# Reading a nanobody's interface with nuclear transport factor 2

The starting design is a nanobody modelled against a largely helical face of nuclear transport factor 2 from Schizosaccharomyces pombe.

Target: MADYNALATQFTQFYYQTFDSDRSQLSSLYREESMLSFEGAQLQGTKAIVEKLVSLPFQRVQHRISTLDAQPTGTTGSVIVMVTGELLLDEEQMAQRYSQVFHLVNNNGNYYVLNDLFRLNYG

Starting nanobody: QVQLQESGGGLVQAGGSLRLSCTTSGRTDSIASVSWFRQAPGEEREFVGAIIKFLDFSYYADSVKGRFTISRDNAKNTFYLQMNSLKTEDTAVYYCAAARDLLRIDRPSTIDYWGQGTQVTVSS

Predicted structure:
């Protein structure tokens, strides 16, 4: 039995390490059916999603995970992950709080992000 | 235990190409990533790139992006580093490396298993 907590933790730490160092390299984690909701804007497909991430208006970013919860989604080994944390942008003195959900789908032992929902926490 | 064996090193002209292989054996189901590091004389080991097995995902250091590619052949338990457009500064001993988790795998201190290394020399 795969340990979905360990998988979610490894994925999320790796995702943010890659995002924070070079988010343009994230494209192969998404598929054409993948969707990103970013502050309410919905995008579908690898190209649209990565173009959105690359277009974000900061040069330096650091994610800091505060909490992480994970559950299996059905019986196929797929996992939903909910993250709360902080973003430190290189122009800002104070971190911004955020929430993010990843749905990691198991495709023959290789996982990809089917759904990605990101929100800054305003209150 | 996991064993890693590199091969394919050698002498190559600048601008040329070389493919390194890393054959894995043992308890390979316990490793989450396979990566390449390199070490020039008098320097510390430098991260080159990695493949994350359960994501089938590769990423690279800035110094090699666009020139180097990692791939794998699951039937042979082998990972490849294809090096194109080689420069004299790519001269180094190249190490295959494996880690059980993904925390900071770009640092040598987080690596669980190392290969013996293979010399790559790029002449101008």
């Amino acid at each position: 039995m795969a340990d979905y907590n360990a998988l979610a933790t490894q994925f999320t730490q790796f995702y943010y390490q890659t995002f924070d160092s070079d988010r343009s390299q994230l494209s192969s984690l998404y598929r054409e059916e993948s969707m990103l909701s970013f502050e309410g804007a919905q995008l579908q497909g690898t190209k649209a999603i990565v173009e959105k991430l690359v277009s974000l208006p900061f040069q330096r970013v650091q994610h800091r995970i505060s909490t992480l919860d994970a559950q299996p989604t059905g019986t196929t080994g797929s996992v939903i992950v909910m993250v709360t944390g902080e973003l430190l942008l290189d122009e800002e003195q104070m971190a911004q709080r955020y929430s993010q959900v990843f749905h990691l789908v198991n495709n023959n032992g290789n996982y990809y992000v089917l759904n990605d929902l990101f929100r800054l926490n305003y209150g | 235990q996991v064993q890693l064996q590199e091969s394919g090193g050698g002498l190559v002209q600048a601008g040329g190409s070389l493919r390194l292989s890393c054959t894995t054996s043992g308890r390979t189901d316990s490793i989450a990533s396979v990566s390449w590091f390199r070490q020039a004389p008098g320097e510390e080991r430098e991260f080159v790139g990695a493949i994350i097995k359960f994501l089938d995902f590769s990423y690279y250091a800035d110094s090699v992006k666009g020139r180097f590619t990692i791939s794998r052949d699951n039937a042979k338990n082998t990972f490849y580093l294809q090096m194109n457009s080689l420069k004299t500064e790519d001269t180094a001993v190249y190490y295959c490396a494996a880690a059980r988790d993904l925390l900071r795998i770009d640092r040598p201190s987080t690596i669980d298993y190392w290969g013996q290394g293979t010399q790559v020399t790029v002449s101008s």

All structures and binding effects here come from computation rather than measurement. Numbering is sequential along each chain and follows no antibody scheme.

The binder's CDR2 loop lays I52, F54, L55 and F57 on a hydrophobic patch that includes target F11, F14, L29 and Y111. CDR3 reaches target Q10 and Q17, while framework K65 forms a salt bridge with target D22. Each mutant is built from and compared with the reference, the best design so far. Substitutions are always in the binder.

## 1. I52Y

Q: I52 rests against target F14. What happens with tyrosine there?

A: Predicted binding is far weaker, and no reliable pose emerges. The larger ring may not fit beside F14.

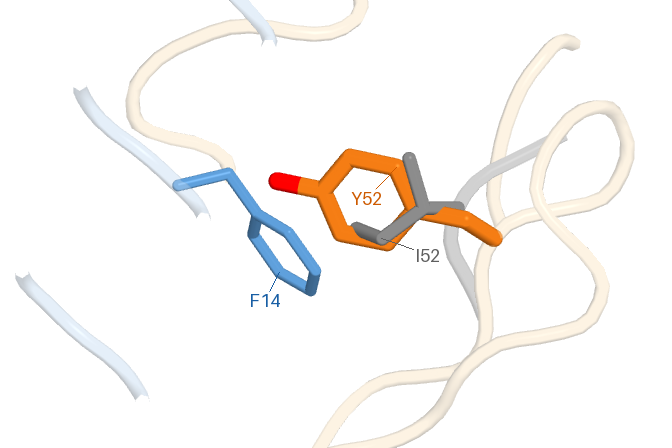
I52Y beside target F14, with the old side chain gray, the new one orange and the target blue. The close-ups each come from a single predicted structure, whose polar contacts are dashed; the discussion ignores those that don't recur across predictions.

## 2. L55I and D101G

Q: L55 nestles among target F11, F14, L29 and Y111, while D101 grazes target Q10. What do isoleucine and glycine do?

A: They are expected to reduce affinity sharply, leaving the pose uncertain. Isoleucine branches nearer the backbone and glycine adds flexibility, so either could be responsible.

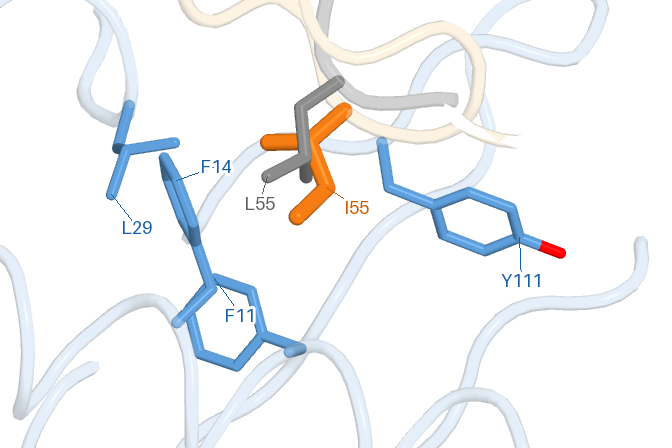
L55I among target F11, F14, L29 and Y111.

## 3. K53E, L55W and R104S

Q: K53 brushes target N110, L55 occupies the hydrophobic patch, and R104's backbone hydrogen-bonds to target Q17. How does replacing all three fare?

A: The combination is predicted to be severely damaging. Tryptophan might crowd the patch, but two charges also change, and there is no dependable pose to inspect.

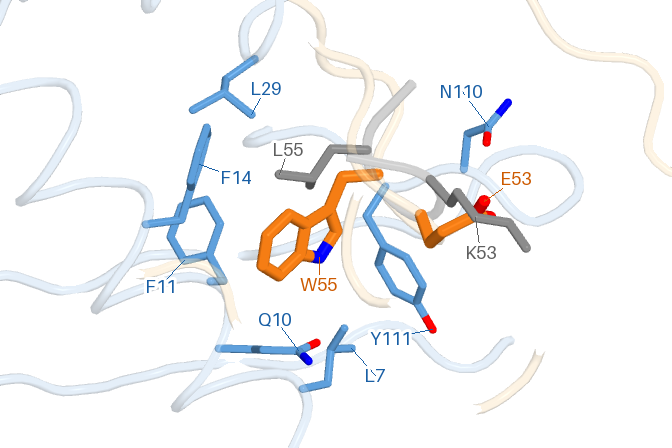
L55W and K53E near target F11, F14, N110 and Y111.

## 4. L102N

Q: L102 lies against target Q10 and F14, its backbone bonding to target Q17. What follows with asparagine, similar in size but polar?

A: Predicted binding is much weaker, with no settled pose. This site probably needs a nonpolar side chain.

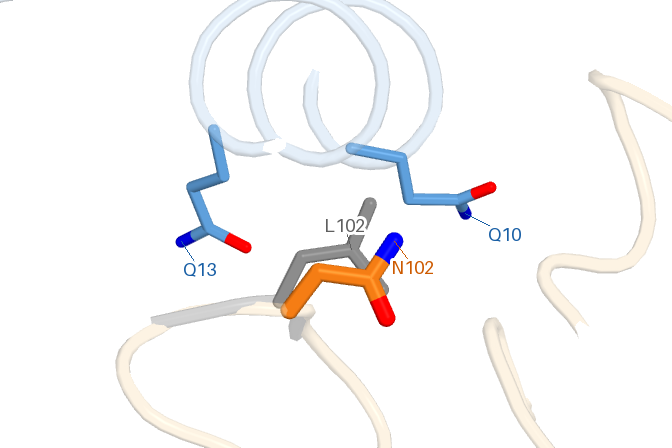
L102N near target Q10 and Q13, with the old binder overlaid on the new pose.

## 5. S58R and Y59M

Q: S58 skims target Q25, and Y59 leans on target F14 and Q25. What comes of arginine and methionine?

A: Predicted binding is stronger, and this mutant becomes the reference. R58 has no stable partner, and M59 only grazes F14. Binder R100 gains a backbone hydrogen bond to target Q10, Y60 loses its own to Q25, and D62 no longer sits near target D22. Less repulsion between those acids may help, but neither substitution can be credited alone.

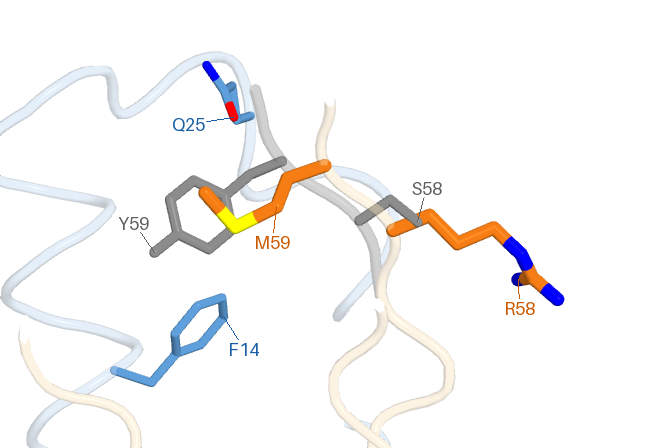
Y59M and S58R beside target F14 and Q25.

## 6. L55I and I105R

Q: L55 sits in the hydrophobic patch, whereas I105 has no lasting target contact. What if they become isoleucine and arginine?

A: A large loss of affinity is expected, and the pose is unresolved. L55I is shared with mutant 2, which casts suspicion on it without clearing I105R.

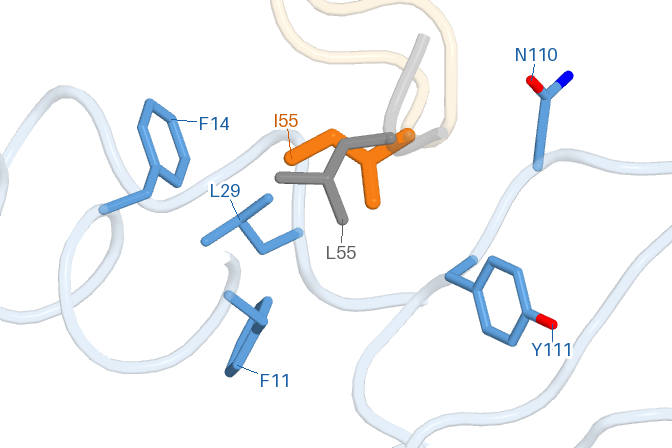
L55I amid target F11, F14, L29, N110 and Y111.

## 7. F54S

Q: F54 contacts target L7, Q10, F11 and Y111, and forms a backbone-to-backbone hydrogen bond with Y111. How does serine compare?

A: It is predicted to be highly damaging, with no trustworthy pose. Serine could still offer the backbone bond, so the ring's broad packing is probably what it lacks.

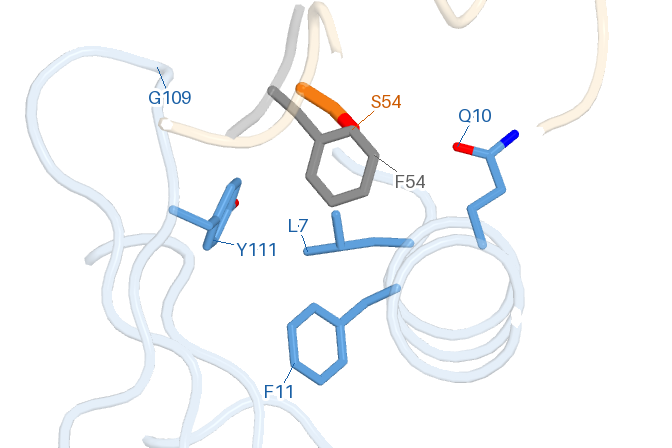
F54S with target L7, Q10, F11, G109 and Y111.

## 8. R58A and L102I

Q: R58 lacks a steady partner, and L102 touches target Q10, F14 and Q17. What do alanine and isoleucine bring?

A: They are predicted to be tolerated, with little net change, so the reference stays. I102 keeps the packing but loses the Q17 bond. A58's backbone bonds to target S28 and binder D56 gains a salt bridge with target R31, while F54 loses its packing against target Y111. Gains and losses plausibly cancel.

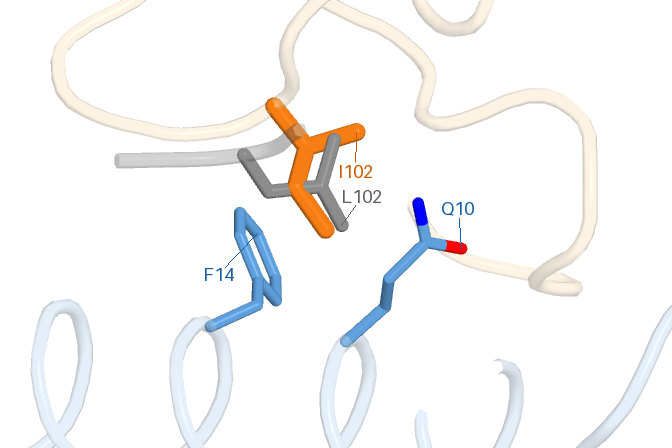
L102I against target Q10 and F14.

## 9. L102I and I105R

Q: Suppose L102, beside target Q10 and F14, again becomes isoleucine, and the unengaged I105 becomes arginine. What then?

A: Predicted binding is slightly weaker. I102 again packs without bonding to target Q17, and R105 finds no stable partner. Binder F54 loses contact with target Q10 and F11, which may outweigh new packing elsewhere.

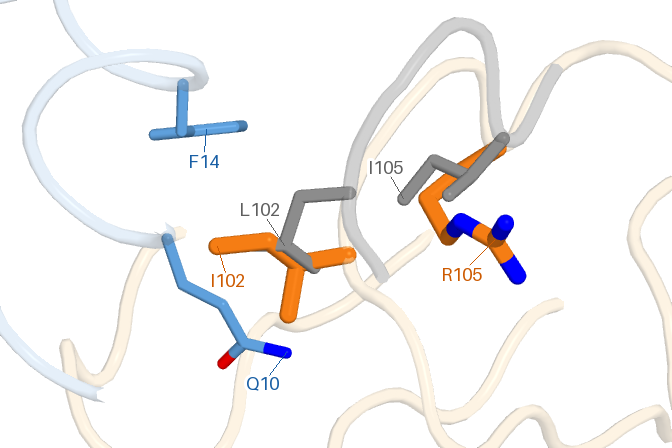
L102I and I105R near target Q10 and F14.

## 10. R58A, M59Y and L103Y

Q: R58 makes no regular contact, M59 grazes target F14, and L103 rests on target Q13. What is the effect of an alanine and two tyrosines?

A: They are expected to reduce affinity. Y59 packs against F14 again, and Y103 only brushes target Q13 and Q17. Binder D62 returns near target D22 and F54 loses packing with target Y111, either of which could contribute.

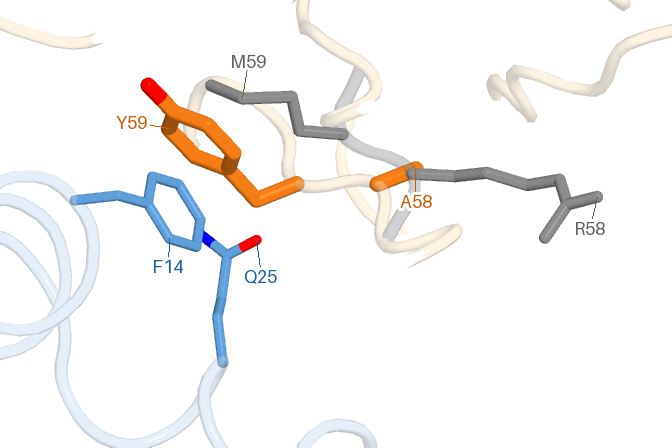
M59Y and R58A beside target F14 and Q25.

## 11. L55I, F57V and D101N

Q: L55 and F57 both press on target F14 and L29, and D101 lightly meets target Q10. How does this trio of substitutions turn out?

A: Predicted binding is far weaker, and the binder cannot be placed reliably. Two side chains branching near the backbone may distort CDR2, though the effects cannot be separated.

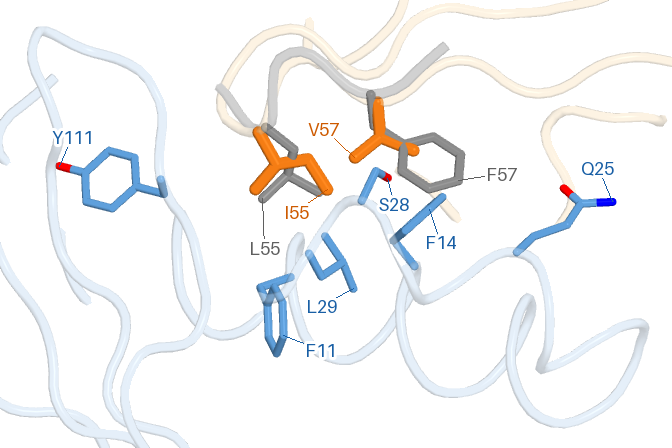
L55I and F57V among target F11, F14, S28, L29 and Y111.

## 12. L55I and L102I

Q: Both leucines touch target F14, from different loops. What happens when each becomes its isomer?

A: The pair is predicted to be very damaging, with no clear pose. Since L102I appears in mutants 8 and 9 with little or no penalty, L55I is the likelier cause. Shape seems to matter at 55 even when size and hydrophobicity are preserved.

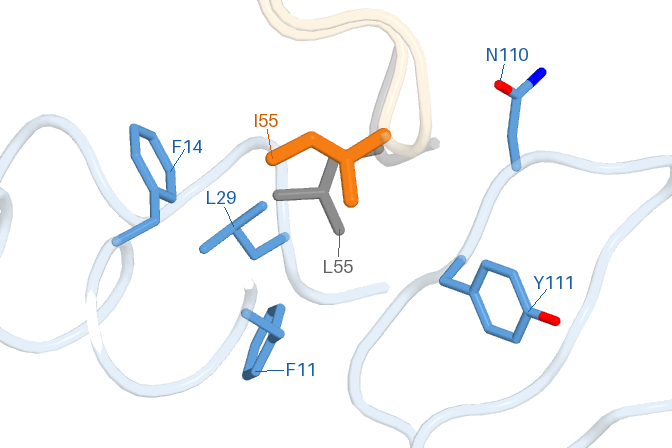
L55I with target F11, F14, L29, N110 and Y111.

## 13. L103Y and I105R

Q: L103 lies on target Q13, and I105 has no consistent partner. What do tyrosine and arginine change?

A: Predicted binding is weaker. R105 now packs against target F14 and hydrogen-bonds to target Q17 and T18, while Y103 just reaches Q17. However, binder L102 loses its Q17 bond and F54 its packing with target Y111. The new contacts may come at the expense of better ones.

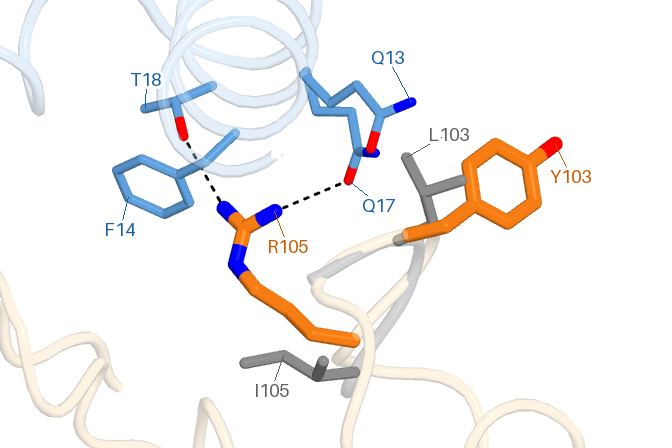
I105R and L103Y near target Q13, F14, Q17 and T18.

## 14. R100D, D101N and L103Y

Q: R100's backbone bonds to target Q10, D101 skims the same residue, and L103 meets target Q13. Where does rewriting these CDR3 positions lead?

A: It is predicted to be advantageous, and all three substitutions enter the reference. D100 and N101 keep their predecessors' contacts, while Y103 merely grazes target Q17. The contacts do not explain the gain; altered charges might favor the loop's bound shape.

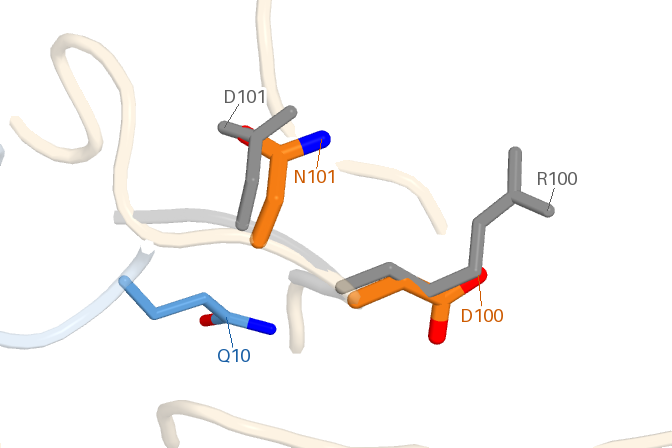
R100D and D101N beside target Q10.

## 15. I105R

Q: I105 still makes no steady contact with the target. What does arginine do on its own?

A: It is expected to reduce affinity greatly, and no convincing pose remains. Mutants 9 and 13 carry it with milder losses, so its cost probably depends on the surrounding loop.

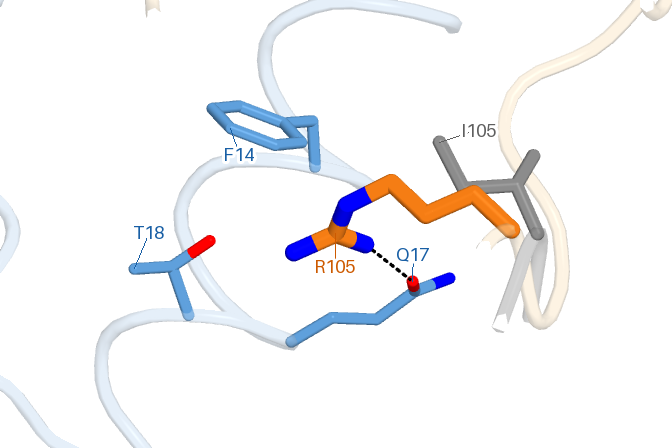
I105R near target F14, Q17 and T18.

## 16. F57S

Q: F57 lies across target F14, Q25 and L29. What results from exchanging its ring for a small hydroxyl side chain?

A: The substitution is expected to enhance affinity, giving a new reference. S57 still touches F14 and adds a hydrogen bond to target S28. Binder Y60 regains its backbone bond to Q25 and K65 its salt bridge with target D22, although binder D62 also nears that acid. A small polar residue may suit this edge of the patch and let the framework settle closer.

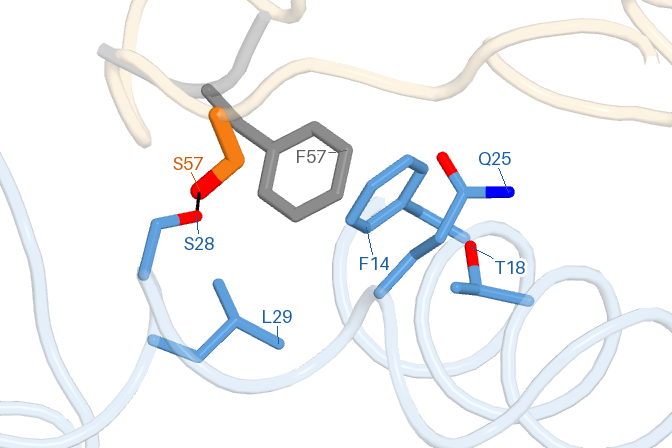
F57S among target F14, T18, Q25, S28 and L29.

## 17. K53V, L55I and L102I

Q: K53 brushes target N110, L55 fills the hydrophobic patch, and L102 now rests on target Q10 with a backbone bond to target Q13. How do valine and two isoleucines fare?

A: Predicted binding is much weaker, with the pose in doubt. This matches every other mutant containing L55I, although that substitution is never tested alone.

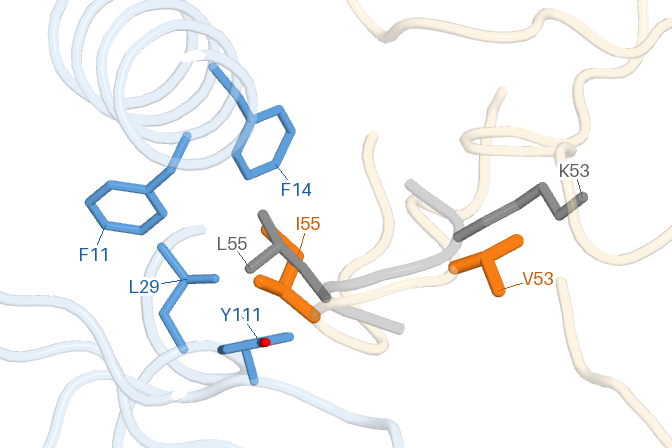
L55I and K53V near target F11, F14, L29 and Y111.

## What this target wants

The best design is mutant 16, carrying F57S, S58R, Y59M, R100D, D101N and L103Y. Its predicted binding is far stronger than the starting design's, and its interface is modelled with moderate confidence.

Final nanobody: QVQLQESGGGLVQAGGSLRLSCTTSGRTDSIASVSWFRQAPGEEREFVGAIIKFLDSRMYADSVKGRFTISRDNAKNTFYLQMNSLKTEDTAVYYCAAADNLYRIDRPSTIDYWGQGTQVTVSS

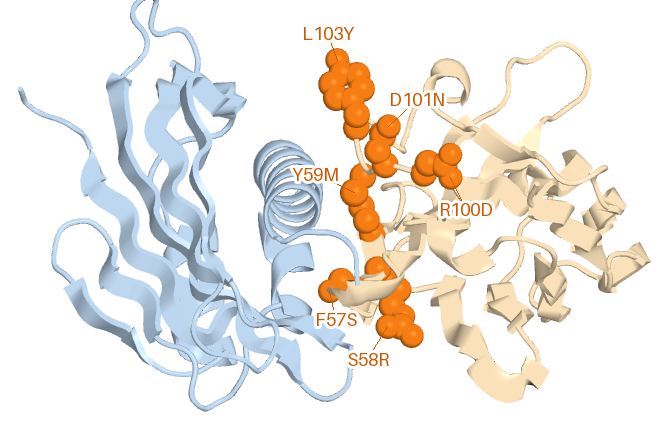
The final complex, with the target pale blue, the binder pale orange and side chains that differ from the start as orange spheres.

The predictions favor a closely fitted hydrophobic core in CDR2: isoleucine at 52 against target F14, phenylalanine at 54 against target L7, F11 and Y111, and leucine at 55 among target F11, F14, L29 and Y111. At the edge, they prefer serine at 57, within hydrogen-bonding reach of target S28, while framework Y60 and K65 engage target Q25 and D22.

In CDR3, they favor a nonpolar side chain at 102 and backbone hydrogen bonds to target Q10, Q13 and Q17. Binder R58 with M59, and D100 with N101 and Y103, are supported only as groups.

The predictions argue against a bulky ring at 52, small polar residues at 54 or 102, arginine at 105 and, judging from combinations, isoleucine or possibly tryptophan at 55.